# Mutating an antibody Fv against Csm2

The target is the CRISPR system Cms protein Csm2 from Enterococcus italicus.

Target sequence: MELAKTKTGEMIDLNFARKVVEENKRVKDNRGRQEIVLFNGLTTSKLRNLLELINHVYTKVYNSDDTTLSEDVRDELEYLKVKFAYESGREPAVRTFIEKTYVDKLVDVVLKKNTKKIFLDYCKYFEALVAYAKFYRMGD

Starting heavy (HC) and light (LC) chains, each numbered sequentially: VH: QITLKESGPTLVKPTQTLTLTCTVSGFSLSTSVINWIRQPPGKALEWLGVIWENGKKNYNAAFMSRLTITKDNSKNQVVLTMNNMDPVDTATYYCARIDLENMIIALAYWGQGTLVTVSS VL: DIQMTQSPSSLSASVGDRVTITCKASQDVYLLLAWYQQKPGKAPKLLIYDASSRATGVPDRFSGSGYGTDFTFTISSLQPEDIATYFCQQLWDVPFTFGQGTKLEIK

Modelled complex:
């Protein structure tokens, strides 16, 4: 899996997913209790809501026999960018998550390459972010 | 030179309480995730529970009523307490560490294990 | 709880053979799957984490693949020192359950 490079030239892959979650993990002391804070306050509920935006499109592409993306799927991917922008405007933690992980900009990479394979790799990347974030929060 | 070592009694009578201590070195417990696992002779590994860096715990539901995990960061010790021991609890008991400093979500470091026999 | 089912339960192979062990999760564990080697009388040793990443010092002949529910562990060319029991473990959700193990013997 090699989706794209960051502004600093780092490959966006599963190792990057692991690193970016760890780099955005902080421990806060709340009245003698240590809490794990991800992406300046991203909640588990919000993270799952973001994943649900992708799962709808995933089902359509996974069940398709085509090696390219249909016009319908491409339209849903354009709308996904609008949904990410909306959530970023509402929640600073979601903005931090999207900016640090490139999940919105990677949609443009998927649209440009226009293959089932790159879209499924994008989904695996996003699911890996969710998996790592969930694991780091299990102690909360 | 990360190490974990289990210590405690090797023989326990039925109904007694088992207390095992995992003594660690080469890392800080305040940033570590420590698991307890057991293995009955000739059988599969059985996950017992975890204590997270902040002291929160999760237990396997099968043992939840009689299992307690605690830690003392200043003593580098994690303690397993299991009440009401039975001969079926005869097993080798391990403590093991998830290595989050190197981003390894797996049991990267294991103690040598200690065999606990539960018998009259 | 997430059940982990390994196949086969035991396996006999010759030195130099390609060995494959599978692990199936009862629900999606994403990439959070580990493989361990346990030699008789010893603690388990981590071989593979995140489904496909080799732990430090693990020889190239050991590999893992898979995602979601279906995972494969492979020894590309079996060596005599690979006699052991192999376990998978999911780390997606507590309890962090293990597979029942696969006992590997040399013919």
């Amino acid at each position: 899996m090699e989706l794209a490079k960051t502004k600093t030239g780092e490959m966006i892959d599963l190792n990057f997913a692991r690193k970016v979650v760890e780099e955005n993990k902080r421990v806060k002391d709340n009245r003698g209790r240590q809490e794990i804070v991800l992406f300046n306050g991203l909640t588990t509920s919000k993270l799952r809501n973001l994943l649900e935006l992708i799962n709808h499109v995933y089902t359509k592409v996974y069940n398709s026999d085509d090696t390219t993306l249909s016009e319908d799927v491409r339209d849903e991917l354009e709308y996904l960018k609008v949904k990410f922008a909306y959530e970023s405007g509402r929640e600073p933690a979601v903005r931090t998550f999207i900016e640090k992980t490139y999940v919105d900009k990677l949609v443009d990479v998927v649209l440009k390459k226009n293959t089932k394979k790159i879209f499924l790799d994008y989904c695996k990347y996003f699911e890996a972010l969710v998996a790592y974030a969930k694991f780091y929060r299990m102690g909360d | 030179q990360i190490t974990l070592k289990e210590s405690g009694p090797t023989l326990v009578k039925p109904t007694q309480t088992l207390t095992l201590t995992c003594t660690v070195s080469g890392f800080s417990l305040s940033t570590s995730v420590i698991n307890w696992i057991r293995q009955p002779p000739g059988k599969a590994l059985e996950w017992l529970g975890v204590i997270w860096e902040n002291g929160k715990k999760n237990y396997n539901a099968a043992f939840m009523s009689r299992l307690t995990i605690t830690k003392d960061n200043s003593k580098n010790q994690v303690v397993l307490t299991m009440n009401n021991m039975d001969p079926v609890d005869t097993a080798t008991y391990y403590c093991a560490r998830i290595d989050l400093e190197n981003m390894i979500i797996a049991l990267a470091y294991w103690g040598q294990g200690t065999l606990v026999t539960v018998s009259s | 709880d997430i059940q982990m089912t390994q196949s086969p339960s035991s396996l006999s192979a010759s030195v130099g053979d390609r060995v494959t062990i599978t692990c199936k999760a009862s629900q999606d564990v994403y990439l959070l799957l580990a493989w361990y080697q346990q030699k008789p009388g010893k603690a388990p040793k981590l071989l593979i984490y995140d489904a496909s990443s080799r732990a430090t010092g693990v020889p190239d002949r050991f590999s893992g693949s898979g995602y979601g529910t279906d995972f494969t562990f492979t020894i590309s060319s079996l060596q005599p020192e690979d006699i052991a029991t192999y376990f998978c473990q999911q780390l997606w959700d507590v309890p962090f359950t293990f597979g029942q193990g696969t006992k590997l013997e040399i013919k």

All structures and binding changes described here are computed predictions, not measurements.

## 1. HC W52L and LC F96Y

Both original rings rest against target F135 and M138, and HC W52 also reaches target G139. The variant is predicted to bind more weakly, so the starting design remains the incumbent. No reliable pose emerges. A smaller leucine or an added hydroxyl could disturb this hydrophobic patch, but their effects cannot be separated.

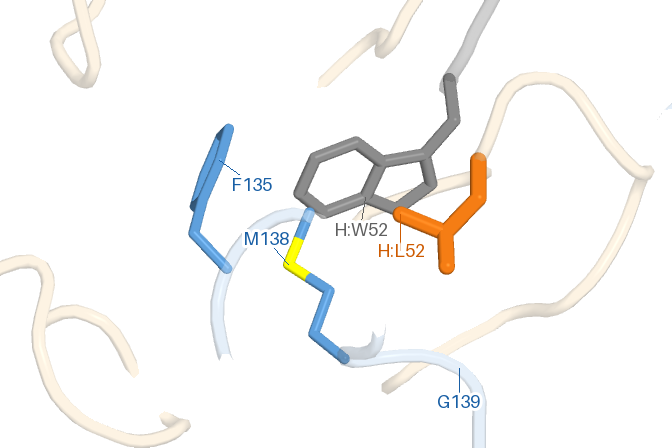
HC W52L with target F135, M138 and G139 (old side chain gray, new orange, target blue). The close-ups each come from a single predicted structure, whose polar contacts are dashed; some don't hold up in repeat predictions, and the text doesn't count them.

## 2. LC L91I

LC L91, in CDR-L3, only grazes target F135. Predicted binding is probably reduced, and leucine stays. The modelled complex is too uncertain to show why moving a branch closer to the backbone would matter.

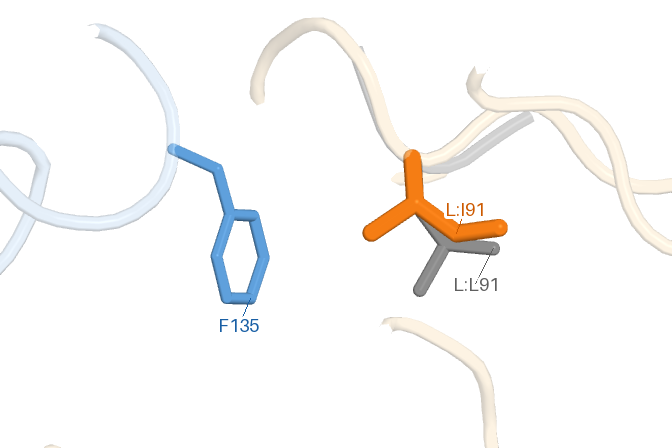
LC L91I beside target F135.

## 3. LC F96E

Glutamate replaces the ring lying against target F135 and M138. This mutation is predicted to be probably deleterious and is dropped. Its contacts cannot be assigned reliably, though a charge would plausibly be costly between nonpolar side chains.

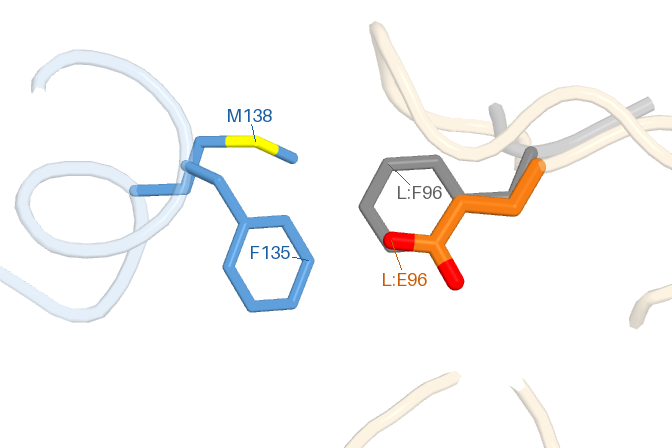
LC F96E with target F135 and M138.

## 4. LC Y30F

LC Y30, in CDR-L1, contacts target E127 and A131. Without its hydroxyl, the variant is predicted to bind more tightly and becomes the incumbent. The ring now meets target L51 and E127, perhaps because a less polar tip settles more easily beside leucine in this background.

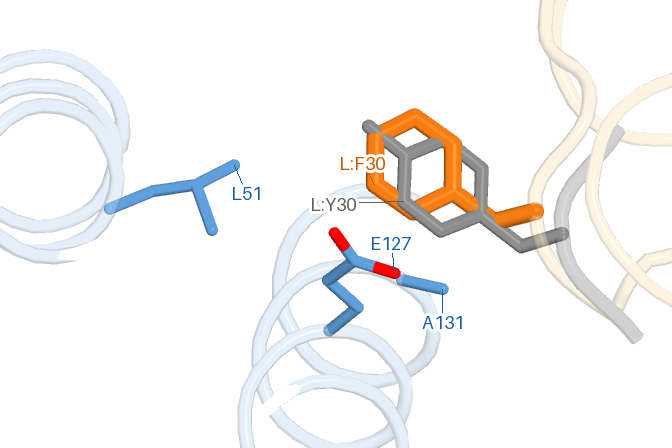
LC Y30F with target L51, E127 and A131.

## 5. HC I105P and LC F30L

HC I105, in CDR-H3, touches target Y132 and F135, while LC F30 meets target L51 and E127. Predicted binding is reduced, and neither mutation is kept. Proline retains only target F135, and leucine shifts to target A131. HC W52 and LC F96 also lose target F135, suggesting a loosened aromatic cluster.

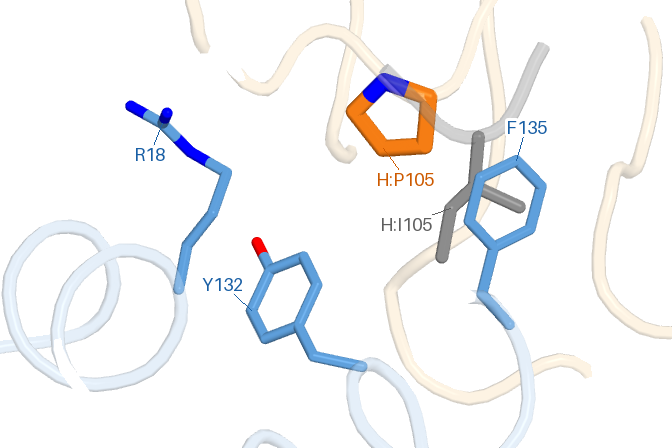
HC I105P with target R18, Y132 and F135.

## 6. HC M103G

HC M103 lies against target R18 and E22. Removing its side chain is predicted to be neutral, so the incumbent stands. Glycine merely brushes those residues and target Y136. HC E53 gains a salt bridge to target K25 as LC D50 loses its bridge to target R18, possibly an even trade.

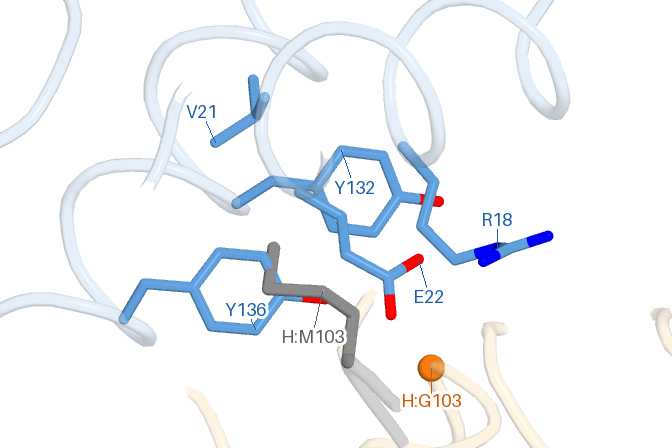
HC M103G with target R18, V21, E22, Y132 and Y136.

## 7. HC S32A, HC I105V and LC W92F

HC S32 has no consistent target contact, and HC I105 touches target Y132 and F135. LC W92 rests on target A131 and K134, with a backbone hydrogen bond to the latter. Predicted binding is probably reduced, and the set is discarded. Phenylalanine preserves the tryptophan's contacts, whereas valine loses target Y132, as proline did. That makes the shorter HC side chain a plausible, unproven cause.

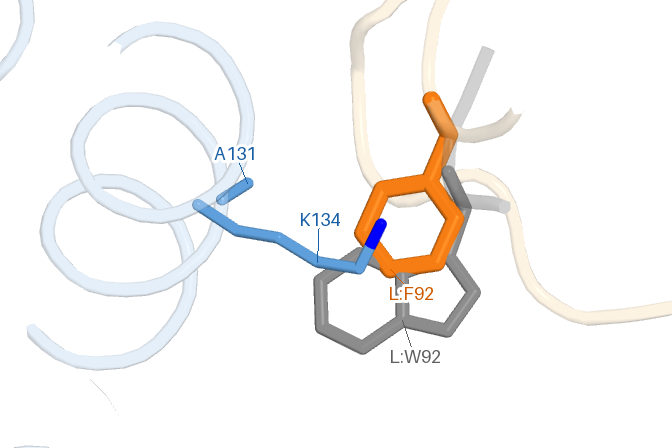
LC W92F with target A131 and K134.

## 8. HC W52I, HC L100D and LC F30Y

HC W52 covers target F135, M138 and G139; HC L100 meets target F135 and Y136; LC F30 touches target L51 and E127. The variant is predicted to bind far more weakly and is rejected. It has no dependable pose, but removing a large ring and adding charge around target F135 could both hurt. It also undoes variant 4.

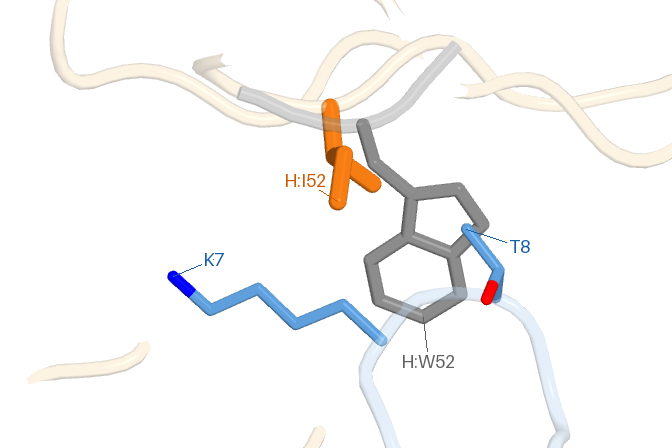
HC W52I with target K7 and T8, the old binder superimposed on the new pose.

## 9. HC K56L and LC D50Y

HC K56 hydrogen-bonds to the backbone of target M138 and D140 and touches target G139. LC D50 forms a salt bridge with target R18 and a hydrogen bond with target Y132. The pair is predicted to be strongly deleterious, leaving the incumbent in place. The new geometry is uncertain, but lost polar pairing is a likely cause: leucine's side chain cannot donate hydrogen bonds, and tyrosine lacks aspartate's charge.

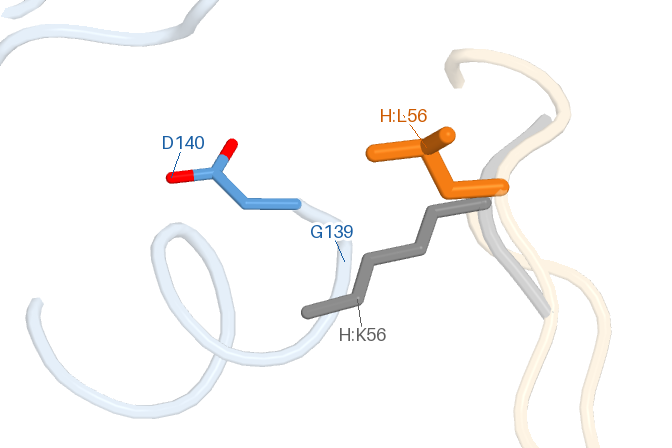
HC K56L with target G139 and D140, the old binder superimposed on the new pose.

## 10. LC L31P, LC W92F and LC V94L

LC L31 sits against target A128 and Y132, LC W92 contacts target A131 and K134, and LC V94 just reaches target M138. Predicted binding is greatly improved, and all three mutations enter the incumbent.

Proline and phenylalanine keep their predecessors' partners, while leucine engages target M138 more fully. Elsewhere, LC Y67 gains target L14, and the HC M103 backbone hydrogen-bonds to target R18. Proline may hold CDR-L1 in a suitable shape, but this variant isolates no single mutation.

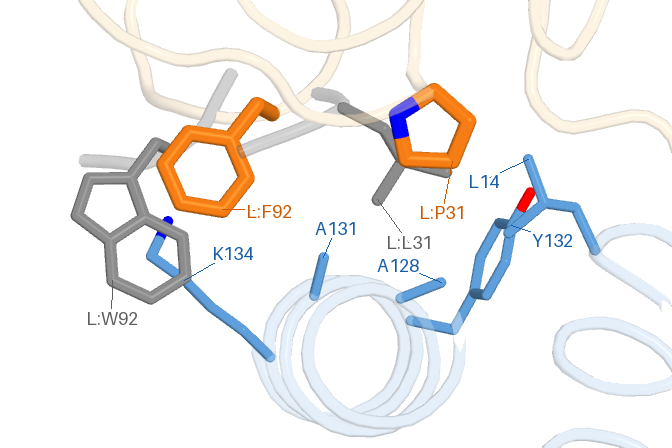
LC W92F and LC L31P with target L14, A128, A131, Y132 and K134.

## 11. HC S32A, HC E101D and LC L94V

Neither HC residue holds a lasting target contact, while LC L94 leans on target M138. Predicted binding is essentially unchanged, and the incumbent is retained. Valine again only skims the methionine. Unless the HC mutations compensate, the longer leucine probably contributes little to variant 10's gain.

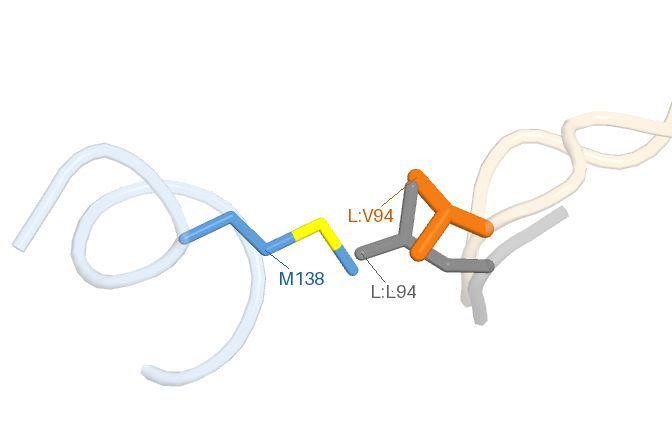
LC L94V beside target M138.

## 12. HC E53G, LC P31L and LC F92W

HC E53 lightly touches target K25 and Q34; LC P31 contacts target A128 and Y132; LC F92 meets target A131 and K134. This variant is predicted to bind much more weakly and is set aside. Glycine makes no persistent contact, and both restored LC residues keep the same partners, so direct contacts explain little. Alongside variant 10, the result points to LC P31, LC F92 or both, although glycine could contribute.

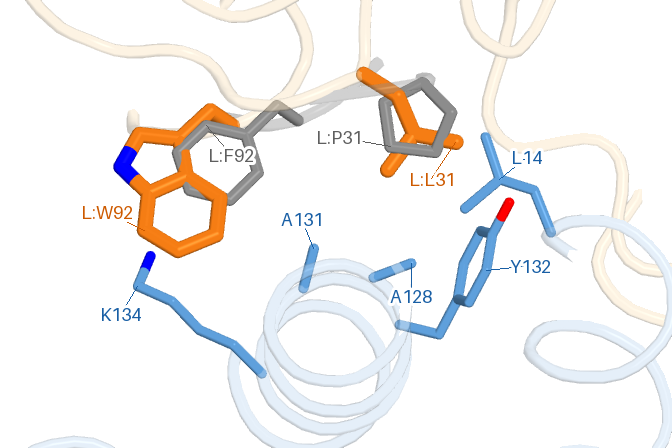
LC F92W and LC P31L with target L14, A128, A131, Y132 and K134.

## 13. HC N54S and HC M103G

HC N54 hydrogen-bonds to the backbone of target Q34 and G139. HC M103 now touches target K19 and E22, and its backbone bonds to target R18. The pair is predicted to be slightly beneficial and is carried forward. Serine keeps the bond to target G139, and glycine the bond to target R18, so small residues appear sufficient. Glycine alone is neutral in variant 6, but the changed background prevents crediting serine.

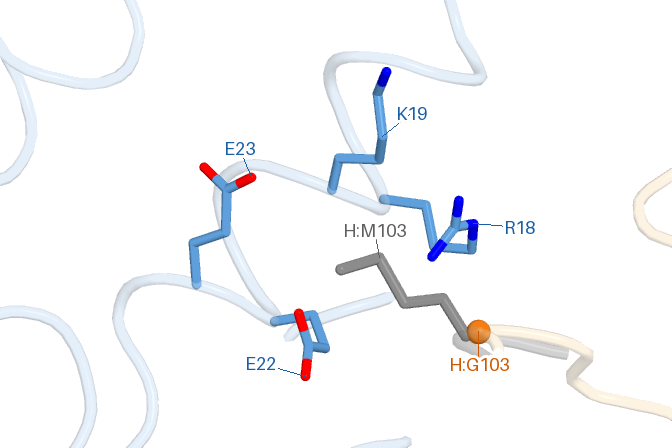
HC M103G with target R18, K19, E22 and E23.

## 14. LC F30Y and LC L94F

In the incumbent, LC F30 contacts target E127 and A131, and LC L94 contacts target M138. Predicted binding stays about level, so neither mutation is adopted. Both new rings keep the same partners. The hydroxyl may matter less now that LC F30 no longer meets target L51, or the mutations may offset each other.

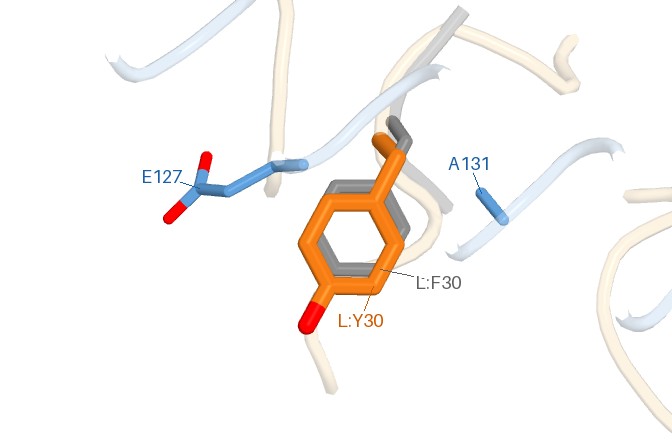
LC F30Y with target E127 and A131.

## 15. HC L100F, HC I105M and LC P31L

HC L100 touches target F135; HC I105 spans target R18, Y132, F135 and Y136; LC P31 meets target A128 and Y132. Predicted binding is sharply reduced, and the incumbent holds.

Phenylalanine adds target Y136 and leucine adds target L14, but methionine loses target R18. LC D50 also loses its salt bridge to target R18, and LC Y67 its hydrogen bond to target E127. Extra bulk may displace these polar pairs. As in variant 12, a large predicted loss accompanies removal of LC P31 alongside other mutations.

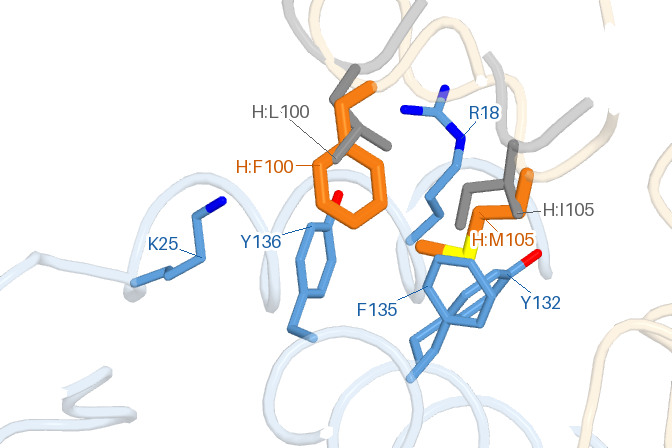
HC I105M and HC L100F with target R18, K25, Y132, F135 and Y136.

## The final design and what Csm2 wants

Variant 13 is the overall best, carrying HC N54S and M103G with LC Y30F, L31P, W92F and V94L. It is predicted to bind far more tightly than the starting design, through a confidently modelled interface.

Final sequence: VH: QITLKESGPTLVKPTQTLTLTCTVSGFSLSTSVINWIRQPPGKALEWLGVIWESGKKNYNAAFMSRLTITKDNSKNQVVLTMNNMDPVDTATYYCARIDLENGIIALAYWGQGTLVTVSS VL: DIQMTQSPSSLSASVGDRVTITCKASQDVFPLLAWYQQKPGKAPKLLIYDASSRATGVPDRFSGSGYGTDFTFTISSLQPEDIATYFCQQLFDLPFTFGQGTKLEIK

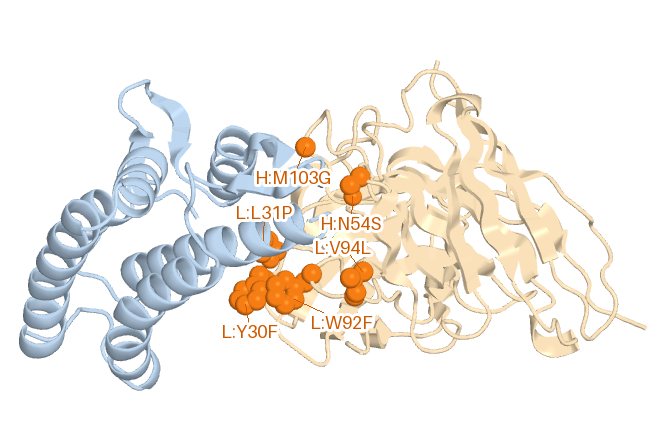
The final complex, with the target pale blue, the binder pale orange and mutated side chains as orange spheres.

The predictions favor a hydrophobic cradle for target Y132, F135 and M138, built from aromatic HC W52 and LC F96 and aliphatic HC L100 and I105. Every variant altering these scores lower or probably lower, though most carry several mutations.

Along the target helix from E127 to K134, they favor LC P31 and F92 together, with a preference for LC F30 that may depend on context. The favored design also retains its polar anchors: LC D50 to target R18 and Y132, HC K56 to the target's terminal backbone, and the untested LC D93 to target K134 and LC Y67 to target E127. Small residues suffice at HC 54 and 103, and LC 94 appears to tolerate several hydrophobic sizes.

The predictions argue against placing charge beside target F135, shrinking HC W52 or I105, and replacing HC K56 and LC D50 together with uncharged residues. They also caution against pursuing extra packing at the expense of existing polar contacts.